Interface edits in a minibinder against a DUF7684 domain-containing protein

The target is a DUF7684 domain-containing protein, taken here as the sequence: MDGTVEYLWLPPDAIPPERTRSPYRAIVAVEIAVEAEWQARVSDWLVRSGCRYMMAWGIECSGWDDAVDMASLEGEGADVVMTTWHERDTLAEVFAFCAIAQHPMLELPHTLVLHVAGVADRARVLAGVQGAVAAGA

The starting minibinder has the sequence: VSSSKTFRFRLSEEYKKLALGLLYRKKQKGLILSARMIDENVIELEVDDSFIDRLLKIAEKLEMEEI

Co-folded model of the target and the binder:
């Protein structure tokens, strides 16, 4: 089954939009430092909106890994979010990782690319998706 | 001074693969200091004190039984 890729720009003070609770995976591409409280709110939103595998890249990506992990553990239920962080990779390498990464228990055909930045830039951020899709096809 | 505690868990067959993947990533991050299988479905973990609360929540969610 072919997966889908979504781009969402989220400036550091934004309120995340409502989403359905369909399971998905996320690449959180962080290009700006953010307040810890807002990071926690976004992380909670990811988990509550159905994220089950989160790959963090960029500024303080290890902290984003921790924030999502903590958000996933605060609720009741069996769903635990897989998280990774990619300090030494390019964003293109993270897309390549995402193309082959599999959640051990779930099929996650939808990928959200969450761009945390001061300015949106869909074309630049998604440039690596075409390479990863071509390699994975 | 950093301190740690040792835990032993029996892993559920249903969640074993997910649990091992998740625990291995925490070991890579230094939150779990050592991990070894001492039986087919029993893992022993040395855990940094800062991660204990999260580990216990993981264990509850993935049906890891402390022994």
């Amino acid at each position: 089954m072919d997966g889908t890729v979504e781009y969402l720009w989220l400036p550091p003070d934004a309120i995340p939009p409502e989403r359905t609770r369909s399971p998905y995976r996320a690449i959180v591409a962080v290009e700006i430092a953010v307040e810890a409280e807002w990071q926690a709110r976004v992380s909670d939103w990811l988990v509550r909106s159905g994220c089950r595998y989160m790959m963090a890249w960029g500024i303080e990506c290890s902290g984003w890994d921790d924030a999502v992990d903590m958000a996933s553990l605060e609720g009741e239920g069996a769903d635990v979010v897989m998280t990774t962080w990619h300090e030494r990779d390019t964003l293109a390498e993270v897309f390549a990782f995402c193309a082959i990464a599999q959640h051990p228990m779930l099929e996650l055909p939808h990928t959200l690319v969450l761009h945390v930045a001061g300015v949106a830039d869909r074309a630049r951020v998604l440039a690596g998706v075409q390479g990863a899709v071509a390699a994975g096809a | 001074v950093s301190s740690s505690k040792t835990f032993r868990f029996r892993l559920s067959e249903e969640y074993k693969k997910l649990a091992l993947g998740l625990l291995y990533r925490k070991k890579q991050k230094g939150l779990i200091l050592s991990a070894r299988m001492i039986d087919e479905n029993v893992i022993e973990l040395e855990v940094d004190d800062s991660f204990i609360d999260r580990l216990l929540k993981i264990a509850e969610k993935l049906e890891m039984e402390e022994i």

All structures are computed, and each outcome is a change in binding that is predicted rather than measured.

1. Leu22Ile, in the binder's first helix, gives a predicted loss against the starting design, which remains the parent. Leu22 rests against target Val80, whereas the isoleucine variant cannot be placed reliably on the target. The two side chains are the same size, so shape may matter here.

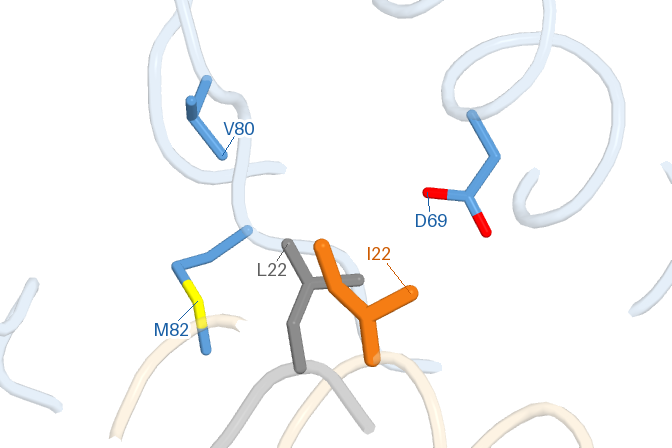
Leu22Ile, with the old side chain in gray, the new one in orange, and target Asp69, Val80 and Met82 in blue. The close-ups each come from a single predicted structure, whose polar contacts are dashed; the text follows the consensus of the predictions, so the two can differ.

2. With Lys17Pro/Gly21Ala/Leu31Arg, predicted binding is improved. Neither Gly21 nor Leu31 has a lasting contact, but Ala21 sets its methyl group against target Met82, and Arg31, in a loop, forms a salt bridge with target Asp66. Position 17 only grazes target Pro104 either way. Both the added packing and the charge pairing could contribute, and all three edits are carried forward.

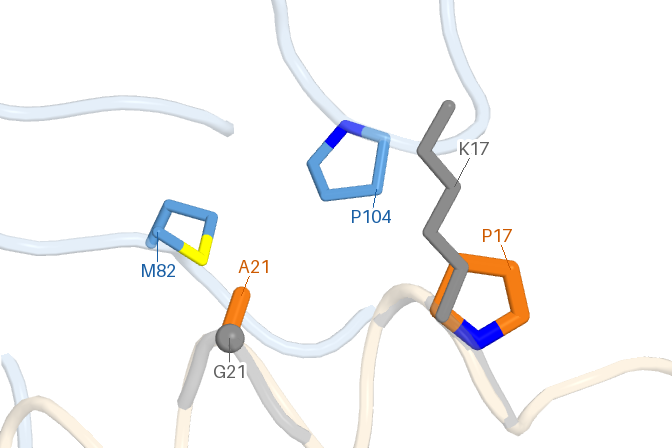
Gly21Ala and Lys17Pro with target Met82 and Pro104.

3. Lys26Tyr brings a predicted gain and is kept. On the first helix, the lysine's salt bridge to target Asp69 gives way to a tyrosine that both hydrogen-bonds to that residue and lies against it, plausibly a closer fit. Binder Lys29 also trades its contacts with target Ser62 for a hydrogen bond to target Thr83.

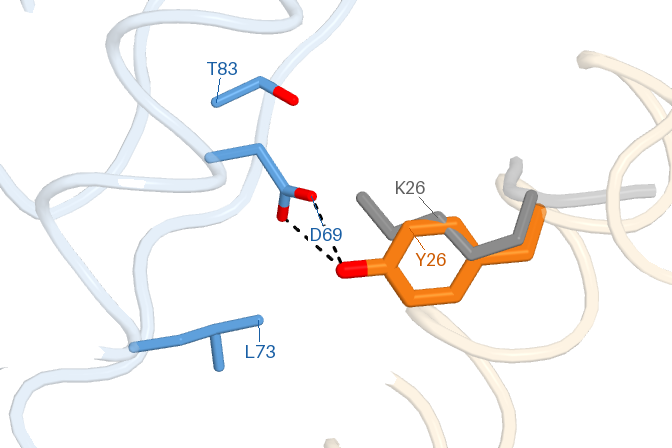
Lys26Tyr with target Asp69, Leu73 and Thr83.

4. Thr6Ile/Tyr15Lys/Leu22Ser is disfavored by the calculation and is dropped. Strand position 6 stays off the interface. Loop residue 15 exchanges packing against target Ala78 and Met105 for a salt bridge to target Asp79, while Ser22 scarcely reaches the target's Val80 and Met82, which leucine covers. The new charge pair apparently cannot repay the lost nonpolar contact.

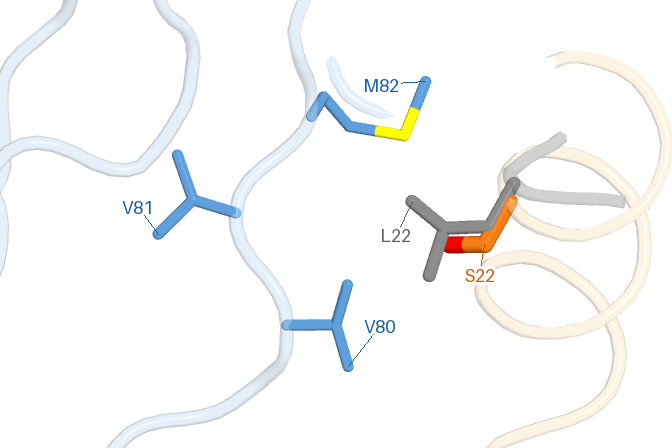
Leu22Ser with target Val80, Val81 and Met82.

5. Tyr15Lys alone reduces predicted binding, and the parent stands. Lysine only brushes target Ala78 and Met105, suggesting that the aromatic ring's packing there is useful in this parent.

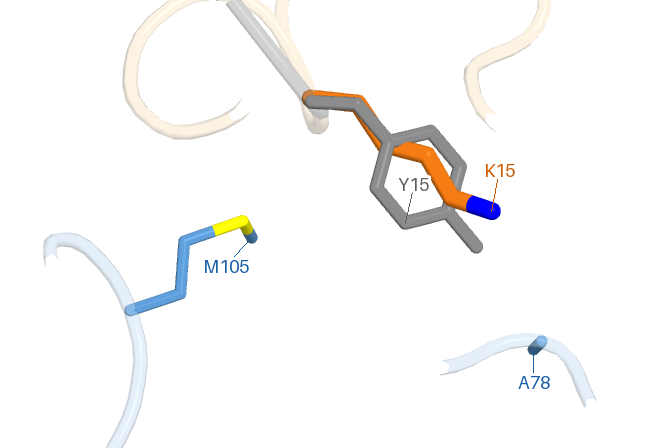
Tyr15Lys with target Ala78 and Met105.

6. Leu22Ser/Ile58Leu produces a predicted loss, so neither edit is kept. In the second helix, Leu58 retains isoleucine's contact with target Leu73 and also reaches target Val80. Ser22, however, gives up leucine's packing against target Val80 and Met82. A small polar group facing this hydrophobic patch is the likelier cause.

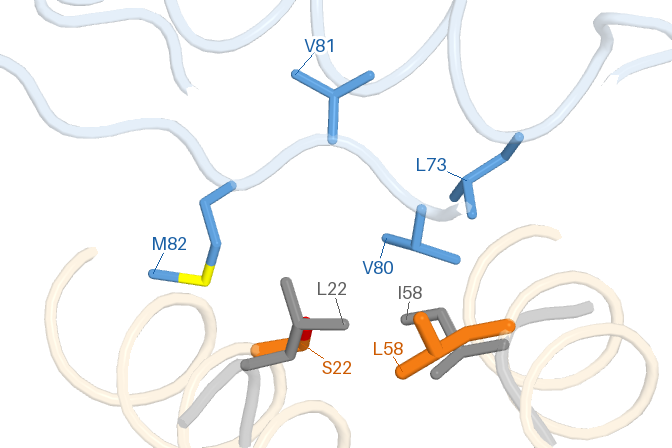
Leu22Ser and Ile58Leu with target Leu73, Val80 and Met82.

7. Glu14Trp/Arg25Ser/Lys61His gives a large predicted loss and is discarded. No dependable complex emerges, leaving only the parent's contacts as clues. There, Glu14 is peripheral, Arg25 lies against target Met82 and Thr84, and Lys61 crosses target Leu73 and Val80 to hydrogen-bond with the target backbone at Gly75 and Gly77. Shorter side chains at 25 and 61 may lack the necessary reach.

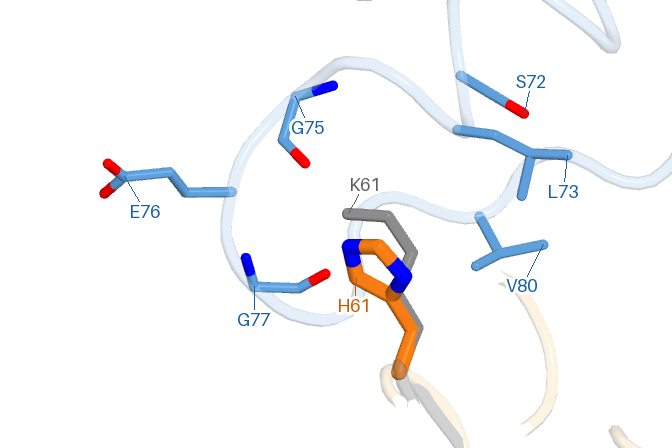
Lys61His, superposed on the parent's pose, with target Leu73, Gly75, Gly77 and Val80.

8. For Leu18Phe/Leu22Phe/Arg25His, predicted binding is sharply reduced, and the parent is retained. The variant has no well-defined placement. All three original residues meet target Met82, and Leu18 also contacts target Pro104 and Met105. Rigid rings may crowd this face of the first helix.

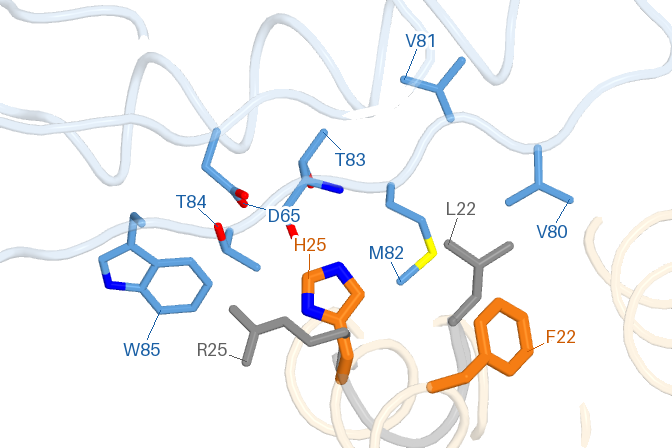
Arg25His and Leu22Phe with target Val80, Met82 and Thr84.

9. Ile58Tyr is disfavored by the calculation and is not adopted. Tyrosine keeps the contact with target Leu73, adds packing against target Asp69 and Val80, and hydrogen-bonds to that aspartate. These richer contacts do not explain the loss.

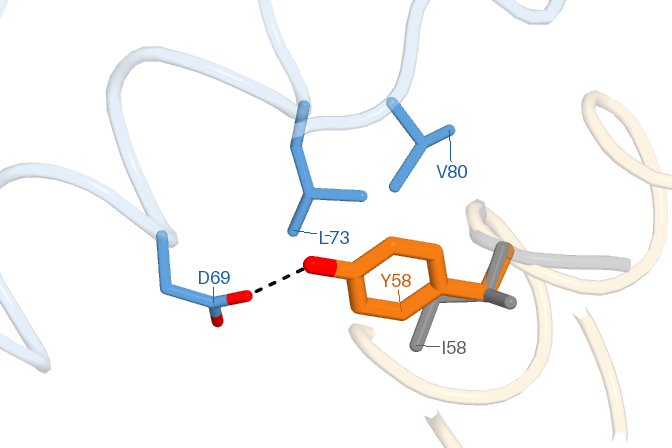
Ile58Tyr with target Asp69, Leu73 and Val80.

10. Ser2Pro/Tyr15Lys results in a predicted loss, leaving the parent in place. Position 2 does not engage the target with either residue. Lys15 again forfeits the ring's packing against target Ala78 and Met105, which probably accounts for the result, given variant 5.

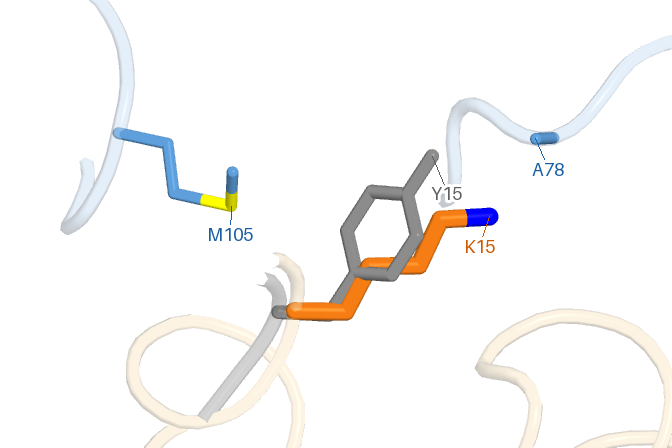
Tyr15Lys beside target Ala78 and Met105.

11. Pro17Tyr/Leu18Met/Lys61Val is strongly disfavored by the calculation and is set aside. Its position on the target is uncertain. Pro17 has little contact to lose, but Leu18 sits against target Met82, Pro104 and Met105, and valine cannot supply the hydrogen bonds that the Lys61 side chain gives the target backbone. No single edit can be assigned the loss.

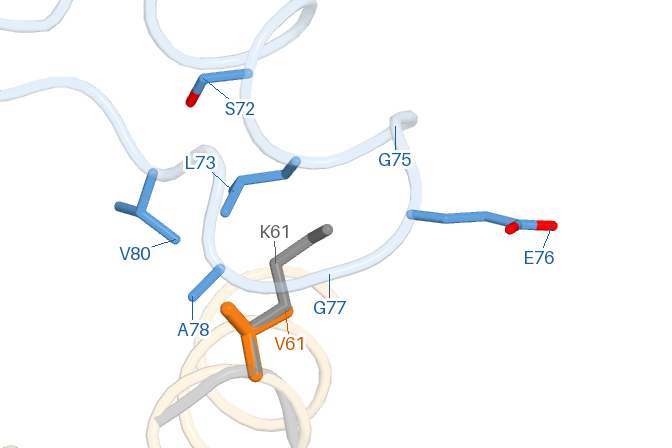
Lys61Val, superposed on the parent's pose, with target Leu73, Gly75, Gly77 and Val80.

12. Arg25Thr/Arg54Glu/Lys57Thr leads to a large predicted loss and is rejected. No reliable binding mode is found. In the parent, Arg25 contacts target Met82 and Thr84, Lys57 skims target Leu73, and Arg54 forms salt bridges with target Asp66 and Asp69. Glutamate at 54 would face those acids, making repulsion a plausible contributor.

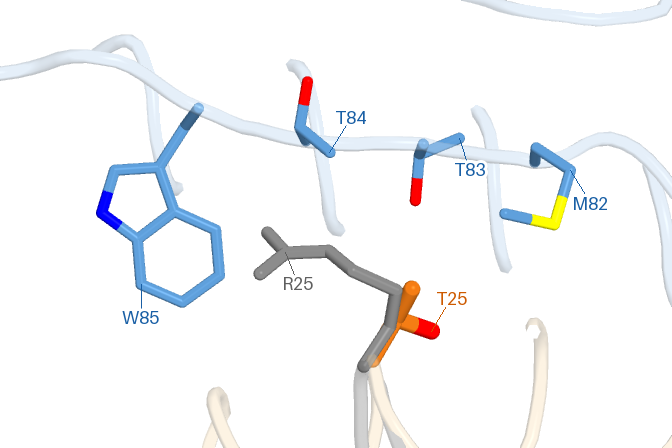
Arg25Thr with target Met82, Thr83, Thr84 and Trp85.

13. With Ala21Gly/Lys29His/Arg31His, predicted binding is greatly reduced, and the parent stays. The modelled complex is too uncertain to interpret. Glycine removes the methyl group that meets target Met82 and Pro104. Histidine, short and mostly neutral, is probably a poor substitute in the salt bridges from Lys29 to target Asp65 and from Arg31 to target Asp66.

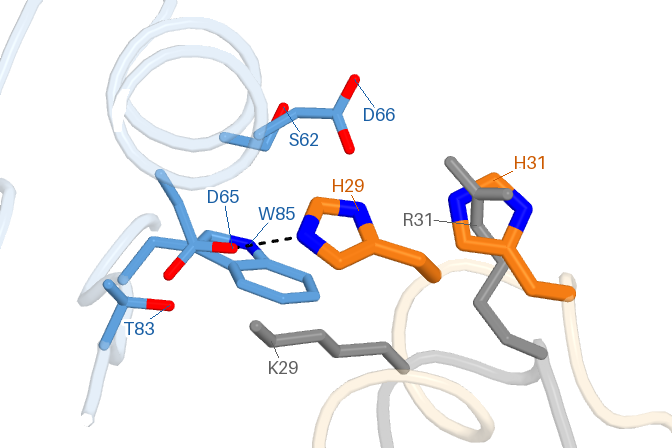
Lys29His and Arg31His with target Asp65, Asp66, Thr83 and Trp85.

14. Ser34Arg/Phe51Met/Ile58Leu is favored by the calculation and becomes the parent. Positions 34 and 51 make no persistent target contact before or after, and Leu58 meets target Leu73 as isoleucine does. The unedited Arg31 gains salt bridges to target Asp65 and Asp69. The benefit may therefore be indirect, through how the binder sits, and cannot be credited to one edit.

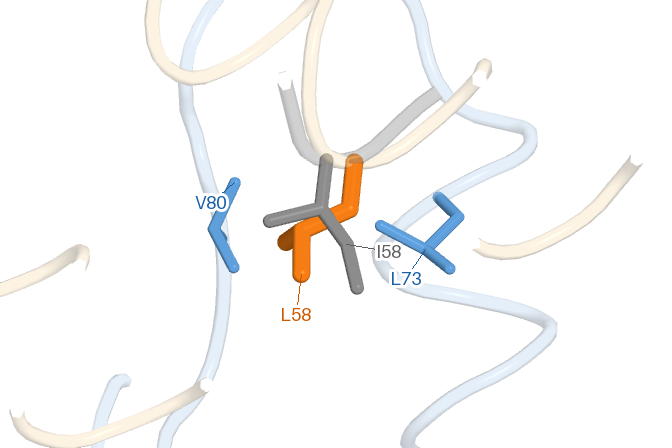
Ile58Leu with target Leu73 and Val80.

15. Tyr15Lys/Arg25Asn yields a predicted gain, and both edits are carried forward. Tyr15's packing against target Ala78 and Met105 dwindles to a glancing contact with the methionine. Arg25's packing against target Met82 likewise gives way to a light touch on target Met82 and Thr83. The contacts do not explain the gain. Since Tyr15Lys alone is disfavored in an earlier parent, Asn25 or the intervening edits may offset its cost.

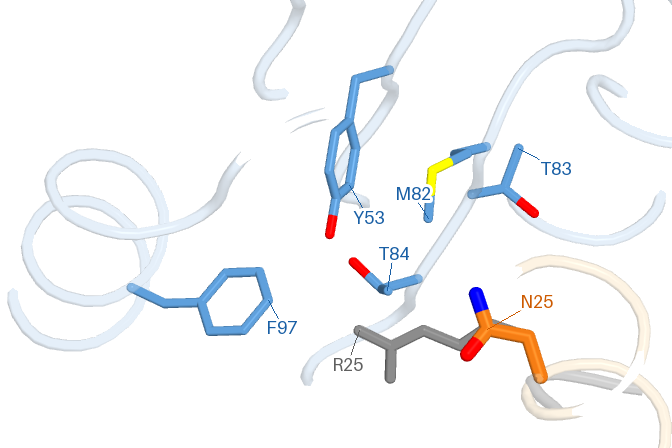
Arg25Asn with target Met82, Thr83 and Thr84.

16. Lys15Tyr/Leu22Phe/Tyr26His causes a large predicted loss and is not kept. Tyr15 recovers its packing against target Ala78 and Met105. Phe22 keeps target Val80 but leaves target Met82 for Leu73, and His26 preserves the hydrogen bond to target Asp69 without tyrosine's packing. The changes at 22 and 26 seem to outweigh anything regained at 15.

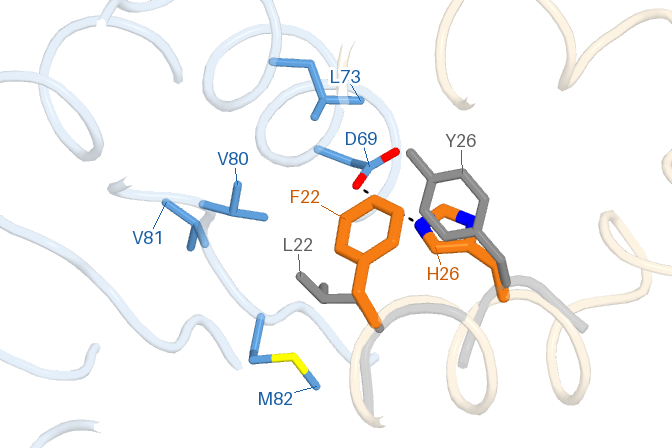
Leu22Phe and Tyr26His with target Asp69, Leu73, Val80 and Met82.

17. Ser2Pro/Asp48Glu leaves predicted binding essentially unchanged, and the parent is retained. Neither loop position 2 nor strand position 48 engages the target before or after, consistent with a neutral result.

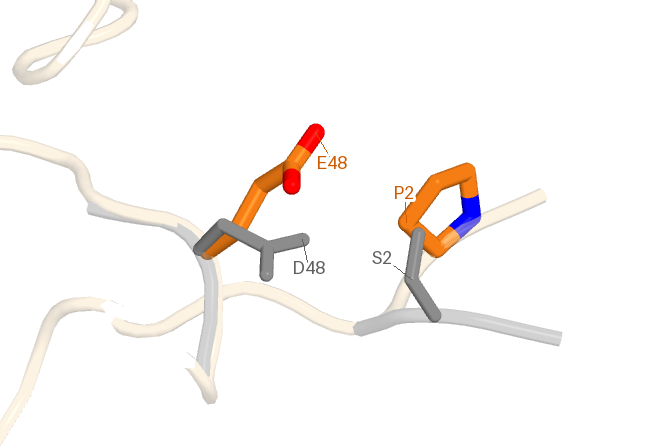
Ser2Pro and Asp48Glu, with no target residue near enough to draw.

18. Ser3Pro/Glu14Lys is about neutral in the calculation and is not adopted. Both positions lie in loops, with 3 off the interface and 14 just brushing target Met105 whatever its charge. Binder Lys57 gains packing against target Leu73 without evident benefit.

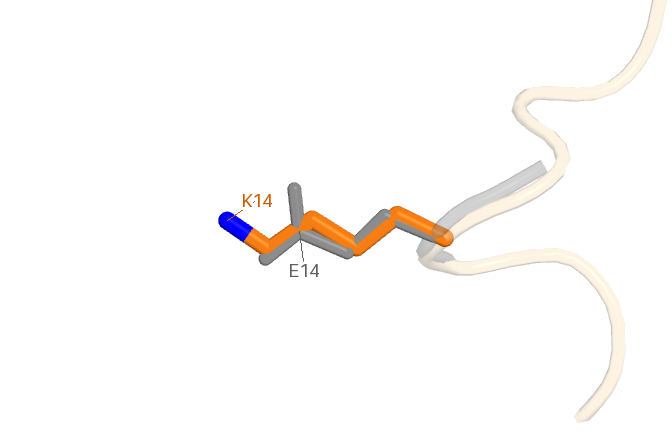
Glu14Lys, with no target residue close enough to show.

19. Leu56Lys makes no appreciable difference to predicted binding, so the parent stands. Although it is on the second helix, position 56 holds no contact with the target in either form. Binder Leu58 loses its contact with target Val80, apparently at little cost.

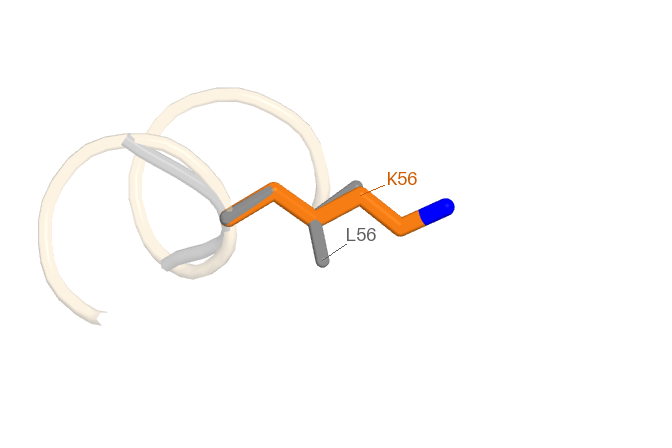
Leu56Lys, with no target residue within drawing range.

The best design overall is variant 15, a large predicted gain over the start. It carries Tyr15Lys/Lys17Pro/Gly21Ala/Arg25Asn/Lys26Tyr/Leu31Arg/Ser34Arg/Phe51Met/Ile58Leu, and its interface is modelled with confidence.

Its sequence is: VSSSKTFRFRLSEEKKPLALALLYNYKQKGRILRARMIDENVIELEVDDSMIDRLLKLAEKLEMEEI

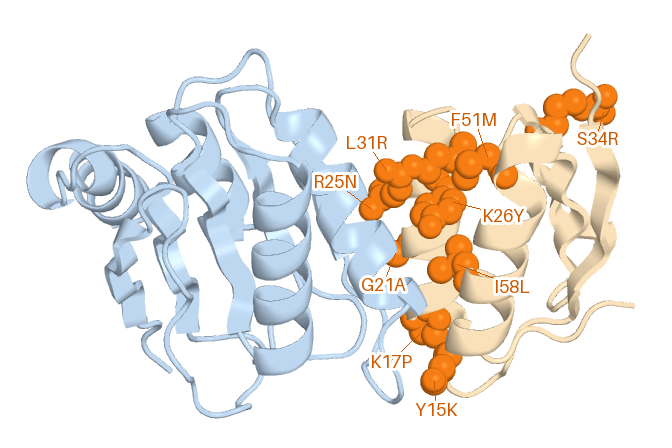
The final complex, with the target in pale blue, the binder in pale orange, and side chains that differ from the start as orange spheres.

Against this target, the predictions favor aliphatic side chains of moderate or small size over the hydrophobic surface. Binder Leu18, Ala21 and Leu22 gather around target Met82, with Leu18 extending to target Pro104 and Met105. Binder Leu22, Leu58 and Leu62 cover target Val80, and Leu58 also meets target Leu73.

Beside this patch, the predictions favor long, positively charged side chains. Binder Lys29, Arg31 and Arg54 pair with the target's acidic cluster of Asp65, Asp66 and Asp69, and binder Lys57 pairs with target Glu74. Binder Lys61 lies across target Leu73 and Val80 and hydrogen-bonds to the adjoining loop backbone. At binder position 26, however, tyrosine is preferred to lysine, offering both packing and a hydrogen bond to target Asp69.

The calculation disfavors isoleucine at binder position 22 and tyrosine at 58 as single edits. It also disfavors the combinations that put serine or phenylalanine at 22, replace Leu18 or Lys61, reverse the charge at 54, or place histidine at 26, 29 or 31. Positions 15 and 25 appear to depend on their context, and additional contacts alone do not ensure a predicted gain.